Client: The target is a bacterial mRNA interferase: MRRGEVWTLRDGGYASKARPVVVVQDESVAEFDSVILCLLTSYDSDGMPTRVKISPSGDNGLFKTSYVMADKIISVDKALLGERIGVLDDEDMELVGRSLAMILGLS

The starting nanobody, numbered sequentially along the chain like the target, is: DVQLVESGGGLVQPGGSLRLSCAASGRTISDYYMGWFRQAPGKAREFVVAIITDGTTYDAVSLEGRFTISRDNAKNTVYLQINSLRPEDTAVYYCASVRADEDDSSDNRGSFDYWGQGTLVTVSS

Consultant: The structures and binding outcomes here are all predictions, with no experimental measurements behind them.

Client: Should R to D at position 109 be avoided?

Consultant: Yes, predicted binding drops sharply. In the binder's CDR3 loop, R109 hydrogen-bonds to the backbone of target G58 and G61 and lies against F63 and I85. With aspartate, the candidate has no reliable placement on the target. A short acidic side chain probably cannot replace arginine's reach and hydrogen-bond donors.

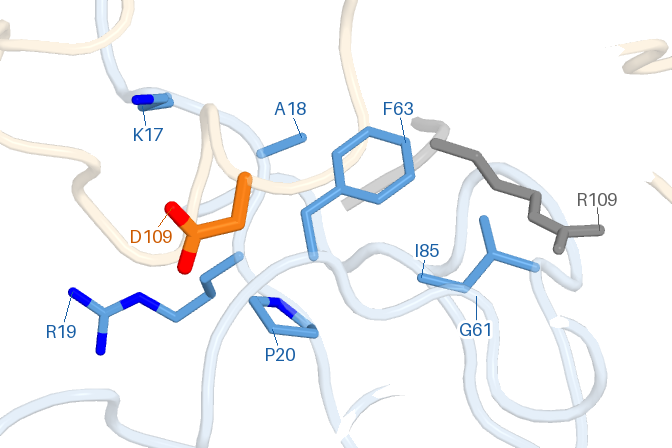
R to D at position 109, overlaid on the earlier pose, with the old side chain gray, the new one orange, and target residues including G61, F63 and I85 blue. The close-ups each come from a single predicted structure, whose polar contacts are dashed; the text counts only contacts that most of the models share.

Client: How does binding shift, if at all, with S to V at position 105 and G to A at position 110?

Consultant: It is predicted to shift upward. These CDR3 positions previously only grazed the target. Now V105 rests against target K17 and R19, and A110 against target E83. The added carbons plausibly fill space beside those long side chains, though neither edit can be credited alone. This becomes the best design so far.

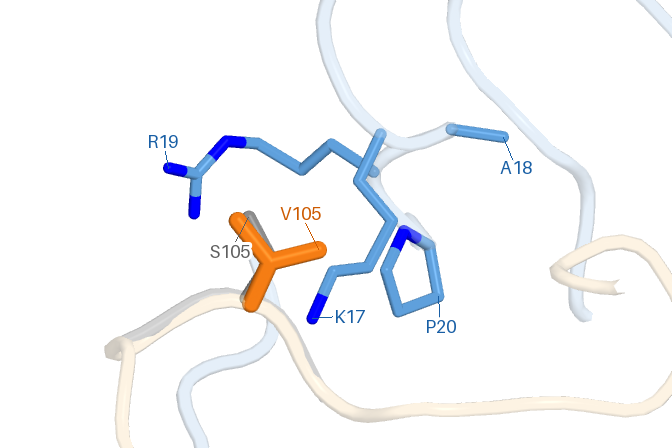
S to V at position 105, with target K17, A18, R19 and P20.

Client: What is the expected affinity change for Y to F at position 58, S to T at position 106 and D to S at position 107?

Consultant: A predicted increase, and all three edits carry forward. In CDR2, F58 keeps tyrosine's contacts with target P56, S57 and F63. In CDR3, T106 retains hydrogen bonds to target S42 and S66 while trading contact with P20 for L62, K64 and S66. Binder S107 gives up salt bridges to target K17 and K64 but keeps the backbone bond to F63. Threonine's extra methyl may improve the fit, but its contribution isn't isolated.

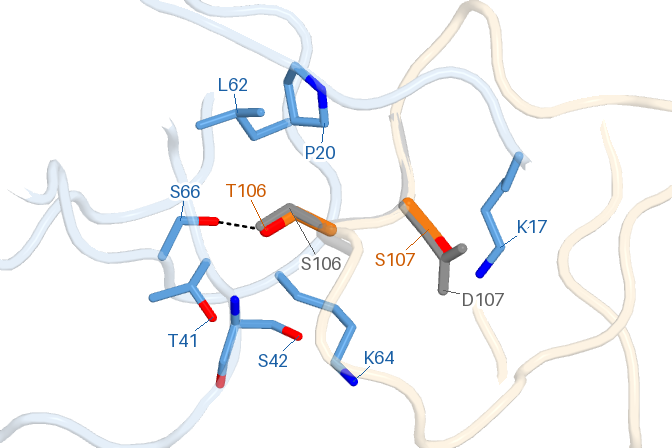
S to T at position 106 and D to S at position 107, with target K17, S42, L62, K64 and S66.

Client: Should the combination of Y to L at position 33, F to V at position 58 and R to Y at position 109 be avoided?

Consultant: Yes, modelled binding falls steeply, and no dependable complex emerges. The candidate removes rings that touch target F63, Y33 in CDR1 and F58 in CDR2, along with the arginine. The damage can't be divided among the edits.

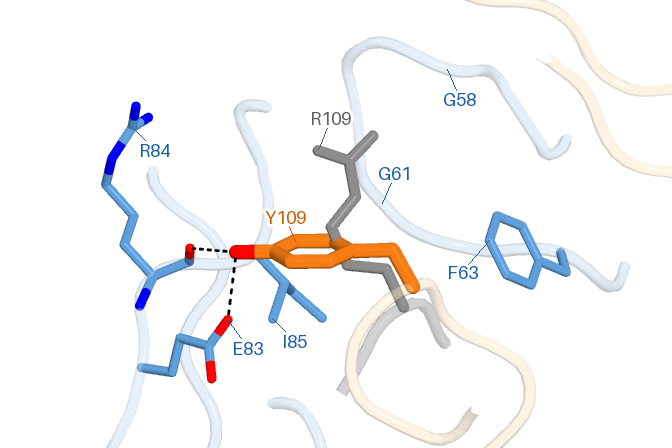
R to Y at position 109, with target G58, G61, F63 and I85.

Client: Can you tell me how binding shifts with R to Y at position 109 alone?

Consultant: It shifts far downward in the prediction. Tyrosine keeps the hydrogen bonds to target G58 and G61 but loses arginine's packing and hydrogen bond at target I85. Binder A110 also leaves target E83. A rigid ring seems less able to span this site than a long, flexible side chain.

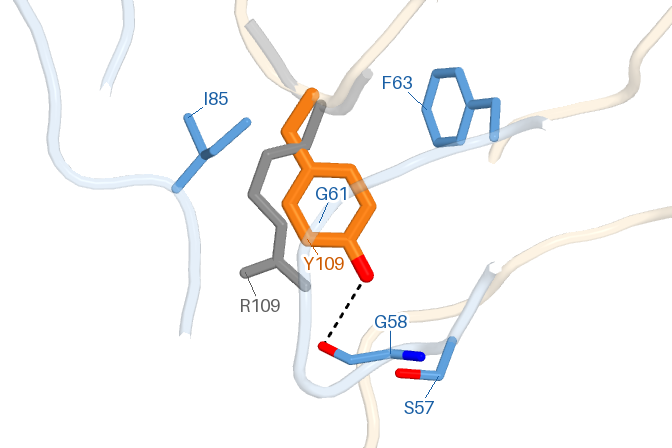
R to Y at position 109, with target S57, G58, G61, F63 and I85.

Client: What affinity change is expected for T to R at position 106, S to W at position 107 and N to Y at position 108?

Consultant: A large predicted decrease, with no trustworthy bound arrangement. In the best design so far, this compact CDR3 stretch lies along target L62, F63 and K64. Three bulkier side chains together probably overcrowd it.

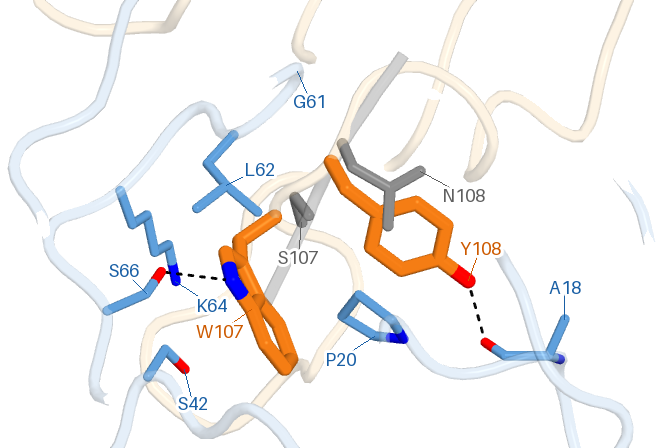
N to Y at position 108 and S to W at position 107, with target P20, G61, L62 and K64.

Client: Should D to E at position 104 with T to I at position 106 be avoided?

Consultant: Yes, computed binding drops greatly. Binder E104 switches its salt bridge from target R19 to K17 and loses backbone bonding to T41. Binder I106, lacking a hydroxyl, loses the hydrogen bonds to target S42 and S66 and takes over binder S107's backbone bond to target F63. Together the edits appear to disturb the loop's polar network, despite new packing by binder V105.

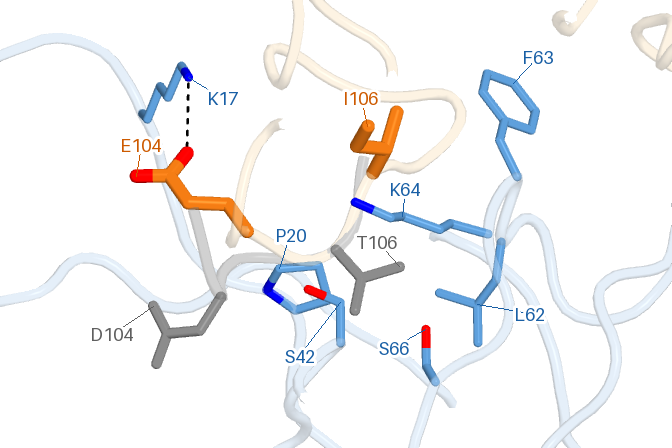
T to I at position 106 and D to E at position 104, with target K17, S42, F63 and S66.

Client: How does binding shift, if at all, with S to I at position 107 and F to L at position 112?

Consultant: It is predicted to shift strongly downward. Both CDR3 residues still touch target F63, and I107 adds target K64. However, binder D104 loses some backbone bonding to target T41 and S42, and binder V105 leaves target R19. The cost may lie in that disturbance, in the missing ring at 112, or both.

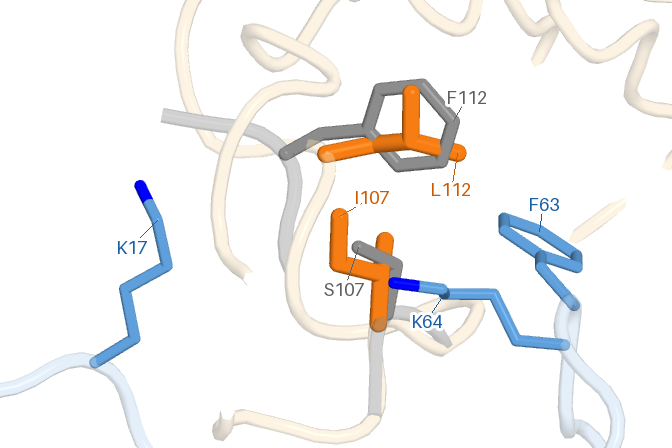
S to I at position 107 and F to L at position 112, with target K17, F63 and K64.

Client: What is the expected affinity change for D to P at position 59?

Consultant: None to speak of in the prediction. Either residue at this CDR2 position only brushes target G58, so there is probably little to lose. Elsewhere, binder D101 gains a salt bridge to target K17, while binder V61 loses contact with the target's D59. The edit isn't kept.

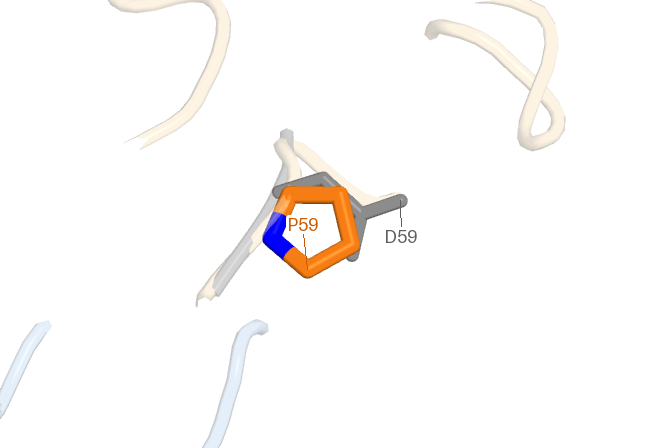
D to P at position 59, with no target residue near enough to draw.

Client: Should Y to F at position 33 be avoided?

Consultant: Not necessarily; it's predicted to be neutral. Phenylalanine keeps a ring against target F63 and also touches K64, suggesting that the hydroxyl is dispensable. The best design so far retains Y33.

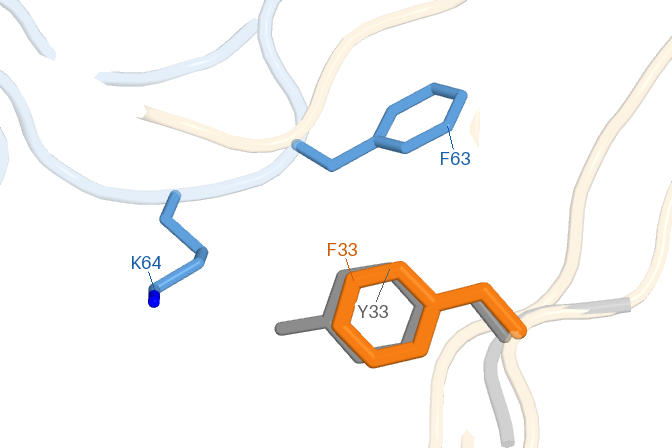
Y to F at position 33, with target F63 and K64.

Client: Could you tell me how binding shifts with V to Q at position 105, T to V at position 106 and R to Y at position 109?

Consultant: Modelled binding shifts far downward, and the candidate cannot be placed with confidence. Tyrosine at 109 is already costly alone and may be explanation enough. Valine at 106 also removes a hydroxyl suited to target S42 and S66, while the effect of glutamine at 105 is unclear.

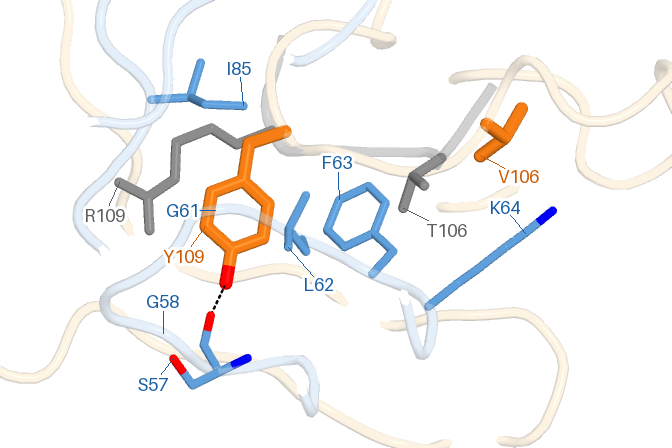
R to Y at position 109 and T to V at position 106, with target G58, L62, F63, K64 and I85.

Client: What affinity change is expected for F to D at position 58 and N to G at position 108?

Consultant: A large computed decrease, without a credible complex. Aspartate puts a charge where a ring met target P56 and F63. Glycine removes the side chain that lay against target L62 and I85 and may loosen CDR3. Either could be responsible.

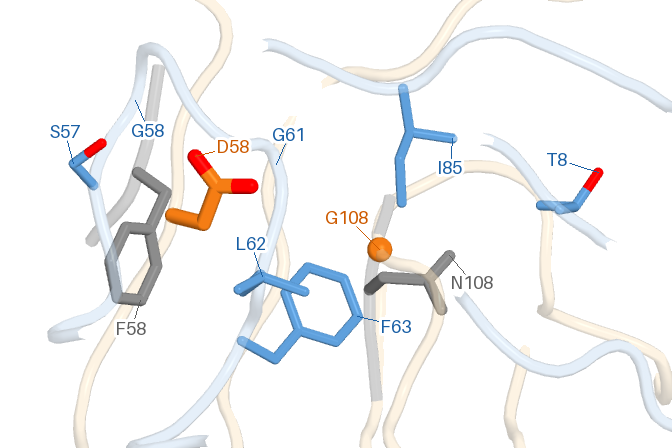
N to G at position 108 and F to D at position 58, with target S57, L62, F63 and I85.

Client: Should Y to N at position 33 be avoided?

Consultant: Yes, predicted binding drops. The small, polar asparagine hardly reaches target F63, and a new salt bridge from binder D101 to target K17 doesn't compensate. Since phenylalanine is tolerated here, the ring's broad surface seems to be what matters.

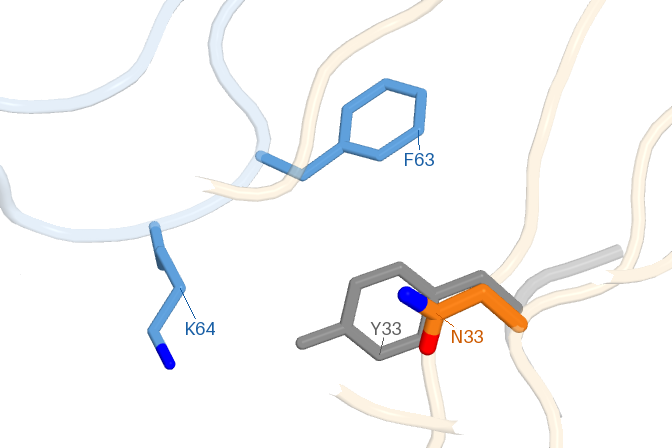
Y to N at position 33, with target F63 and K64.

Client: How does binding shift, if at all, with D to E at position 104, S to T at position 107 and R to V at position 109?

Consultant: It shifts steeply downward in the prediction, leaving the binder's placement uncertain. Valine is probably too short to link target G58 and I85 as arginine does, and the longer acid at 104 may fit poorly beside target T41 and S42. No single edit can be blamed.

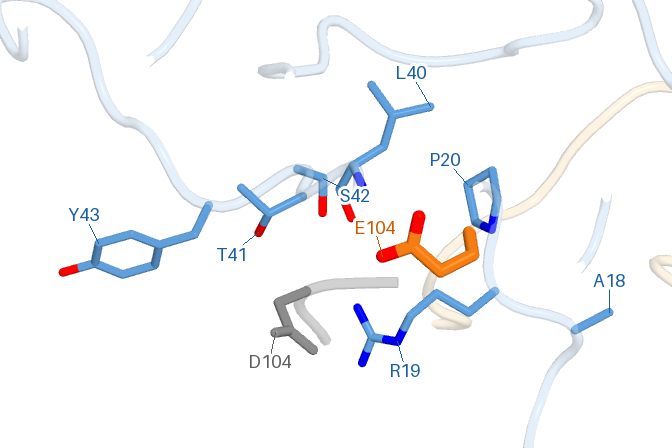
D to E at position 104, overlaid on the earlier pose, with target R19, T41 and S42.

Client: What is the expected affinity change for Y to M at position 33 and D to S at position 103?

Consultant: A predicted decrease. Methionine still touches target F63, though without an aromatic face. In CDR3, S103 replaces a salt bridge to target K17 with a hydrogen bond, although binder D101 gains a bridge to that lysine. The lost ring or the lost charge could each contribute.

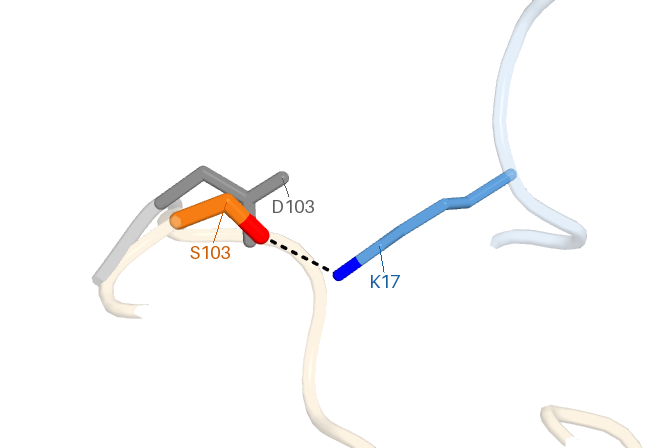
D to S at position 103, with target K17.

Client: Should F to W at position 58 be avoided?

Consultant: Yes, modelled binding drops heavily. Tryptophan keeps the contacts with target P56, S57 and F63 and even adds a hydrogen bond to the F63 backbone, while binder S107 loses its packing there. The larger ring may crowd its neighbours, but the contacts don't explain so large a fall.

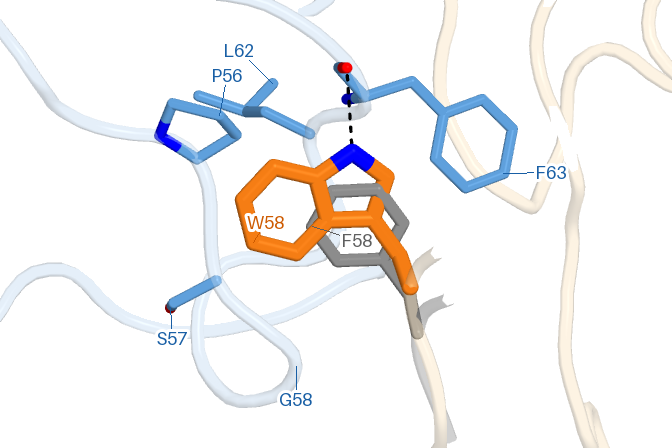
F to W at position 58, with target P56, S57 and F63.

Client: Can you tell me how binding shifts with A to E at position 110?

Consultant: It is predicted to shift upward, making this the best design so far. Where alanine touched target E83, glutamate forms a salt bridge with target R10 and a hydrogen bond to the A18 backbone. The binder also settles differently: its E102 pairs with target K17 and its A100 bonds to target K64, while its I52 leaves target F63. The gain may reflect both the new charge pairing and this rearrangement.

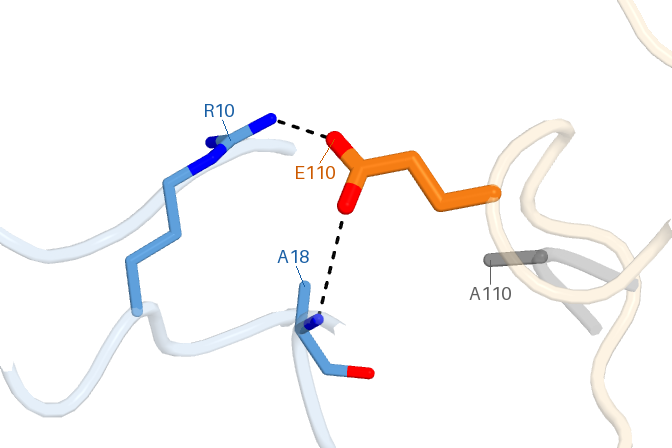
A to E at position 110, with the old binder overlaid on the new pose, beside target R10 and A18.

Client: What affinity change is expected for E to D at position 102?

Consultant: A large predicted decrease. In CDR3, E102 makes a salt bridge with target K17 and a backbone hydrogen bond to K64. Aspartate loses these and only skims K64. The charge is unchanged, so the shorter reach is the likely cause.

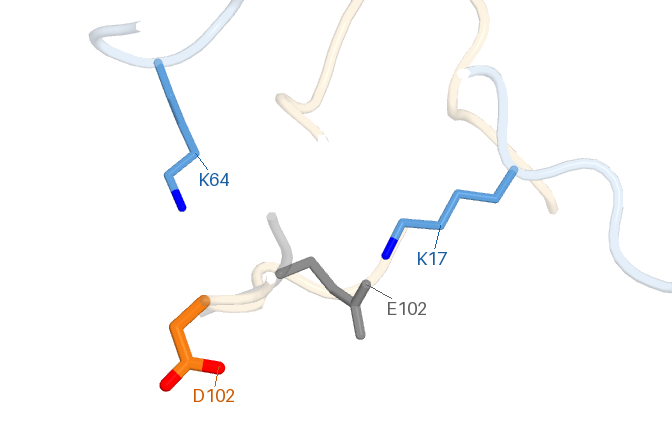
E to D at position 102, with target K17 and K64.

Client: Should Y to L at position 33 with R to K at position 109 be avoided?

Consultant: Yes, computed binding drops. Leucine keeps contact with target F63 but loses K64. In the shifted arrangement, binder R109 forms a salt bridge with target E83, whereas lysine finds no lasting partner. This fits a preference for a ring at 33 and arginine at 109, though the effects aren't separated.

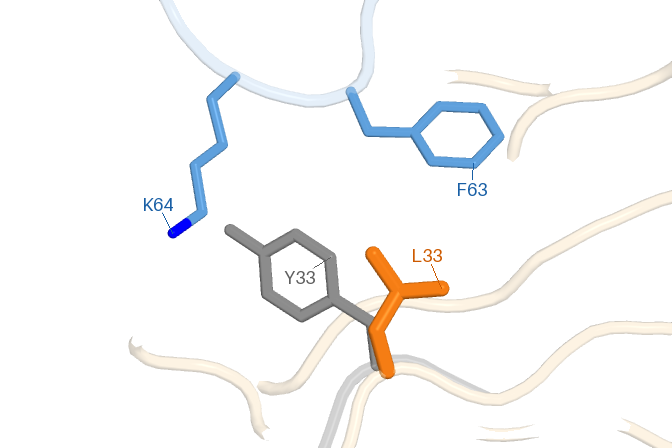
Y to L at position 33, with target F63 and K64.

Client: Which design comes out best overall?

Consultant: The candidate that introduces E110, which is predicted to bind far better than the start, with a confidently modelled interface. It carries Y to F at position 58, S to V at position 105, S to T at position 106, D to S at position 107 and G to E at position 110, by way of alanine.

Its sequence is: DVQLVESGGGLVQPGGSLRLSCAASGRTISDYYMGWFRQAPGKAREFVVAIITDGTTFDAVSLEGRFTISRDNAKNTVYLQINSLRPEDTAVYYCASVRADEDDVTSNRESFDYWGQGTLVTVSS

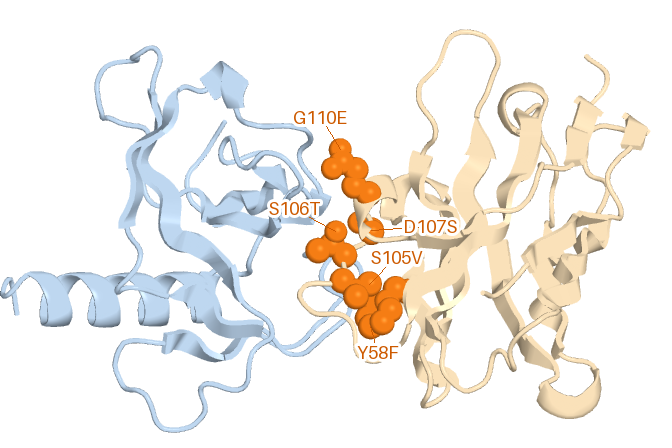
The whole final complex, with the target pale blue, the binder pale orange and the side chains that differ from the start as orange spheres.

Client: What does this target want from a binder?

Consultant: The predictions favor an aromatic pocket around target F63, formed by binder Y33, F47, F58 and F112 together with the small A50. Position 33 accepts tyrosine or phenylalanine, and phenylalanine suits 58.

They also favor CDR3 charges that reach their partners: binder E102 and D113 to target K17, binder E110 to target R10, and binder R109 to target E83. Between them, compact residues fit close to the surface. In the final complex, binder D104 hydrogen-bonds to target S42, binder V105 and S107 pair with the backbone of target F63 and G61, binder T106 rests against target P20 and I85, and binder N108 bonds to target E83.

The predictions argue against replacing R109, shortening E102, placing asparagine at 33 or enlarging 58 to tryptophan. Less certainly, because those edits come in combinations, they disfavor lengthening D104, putting bulky residues at 106 to 108, and removing the rings at 58 or 112.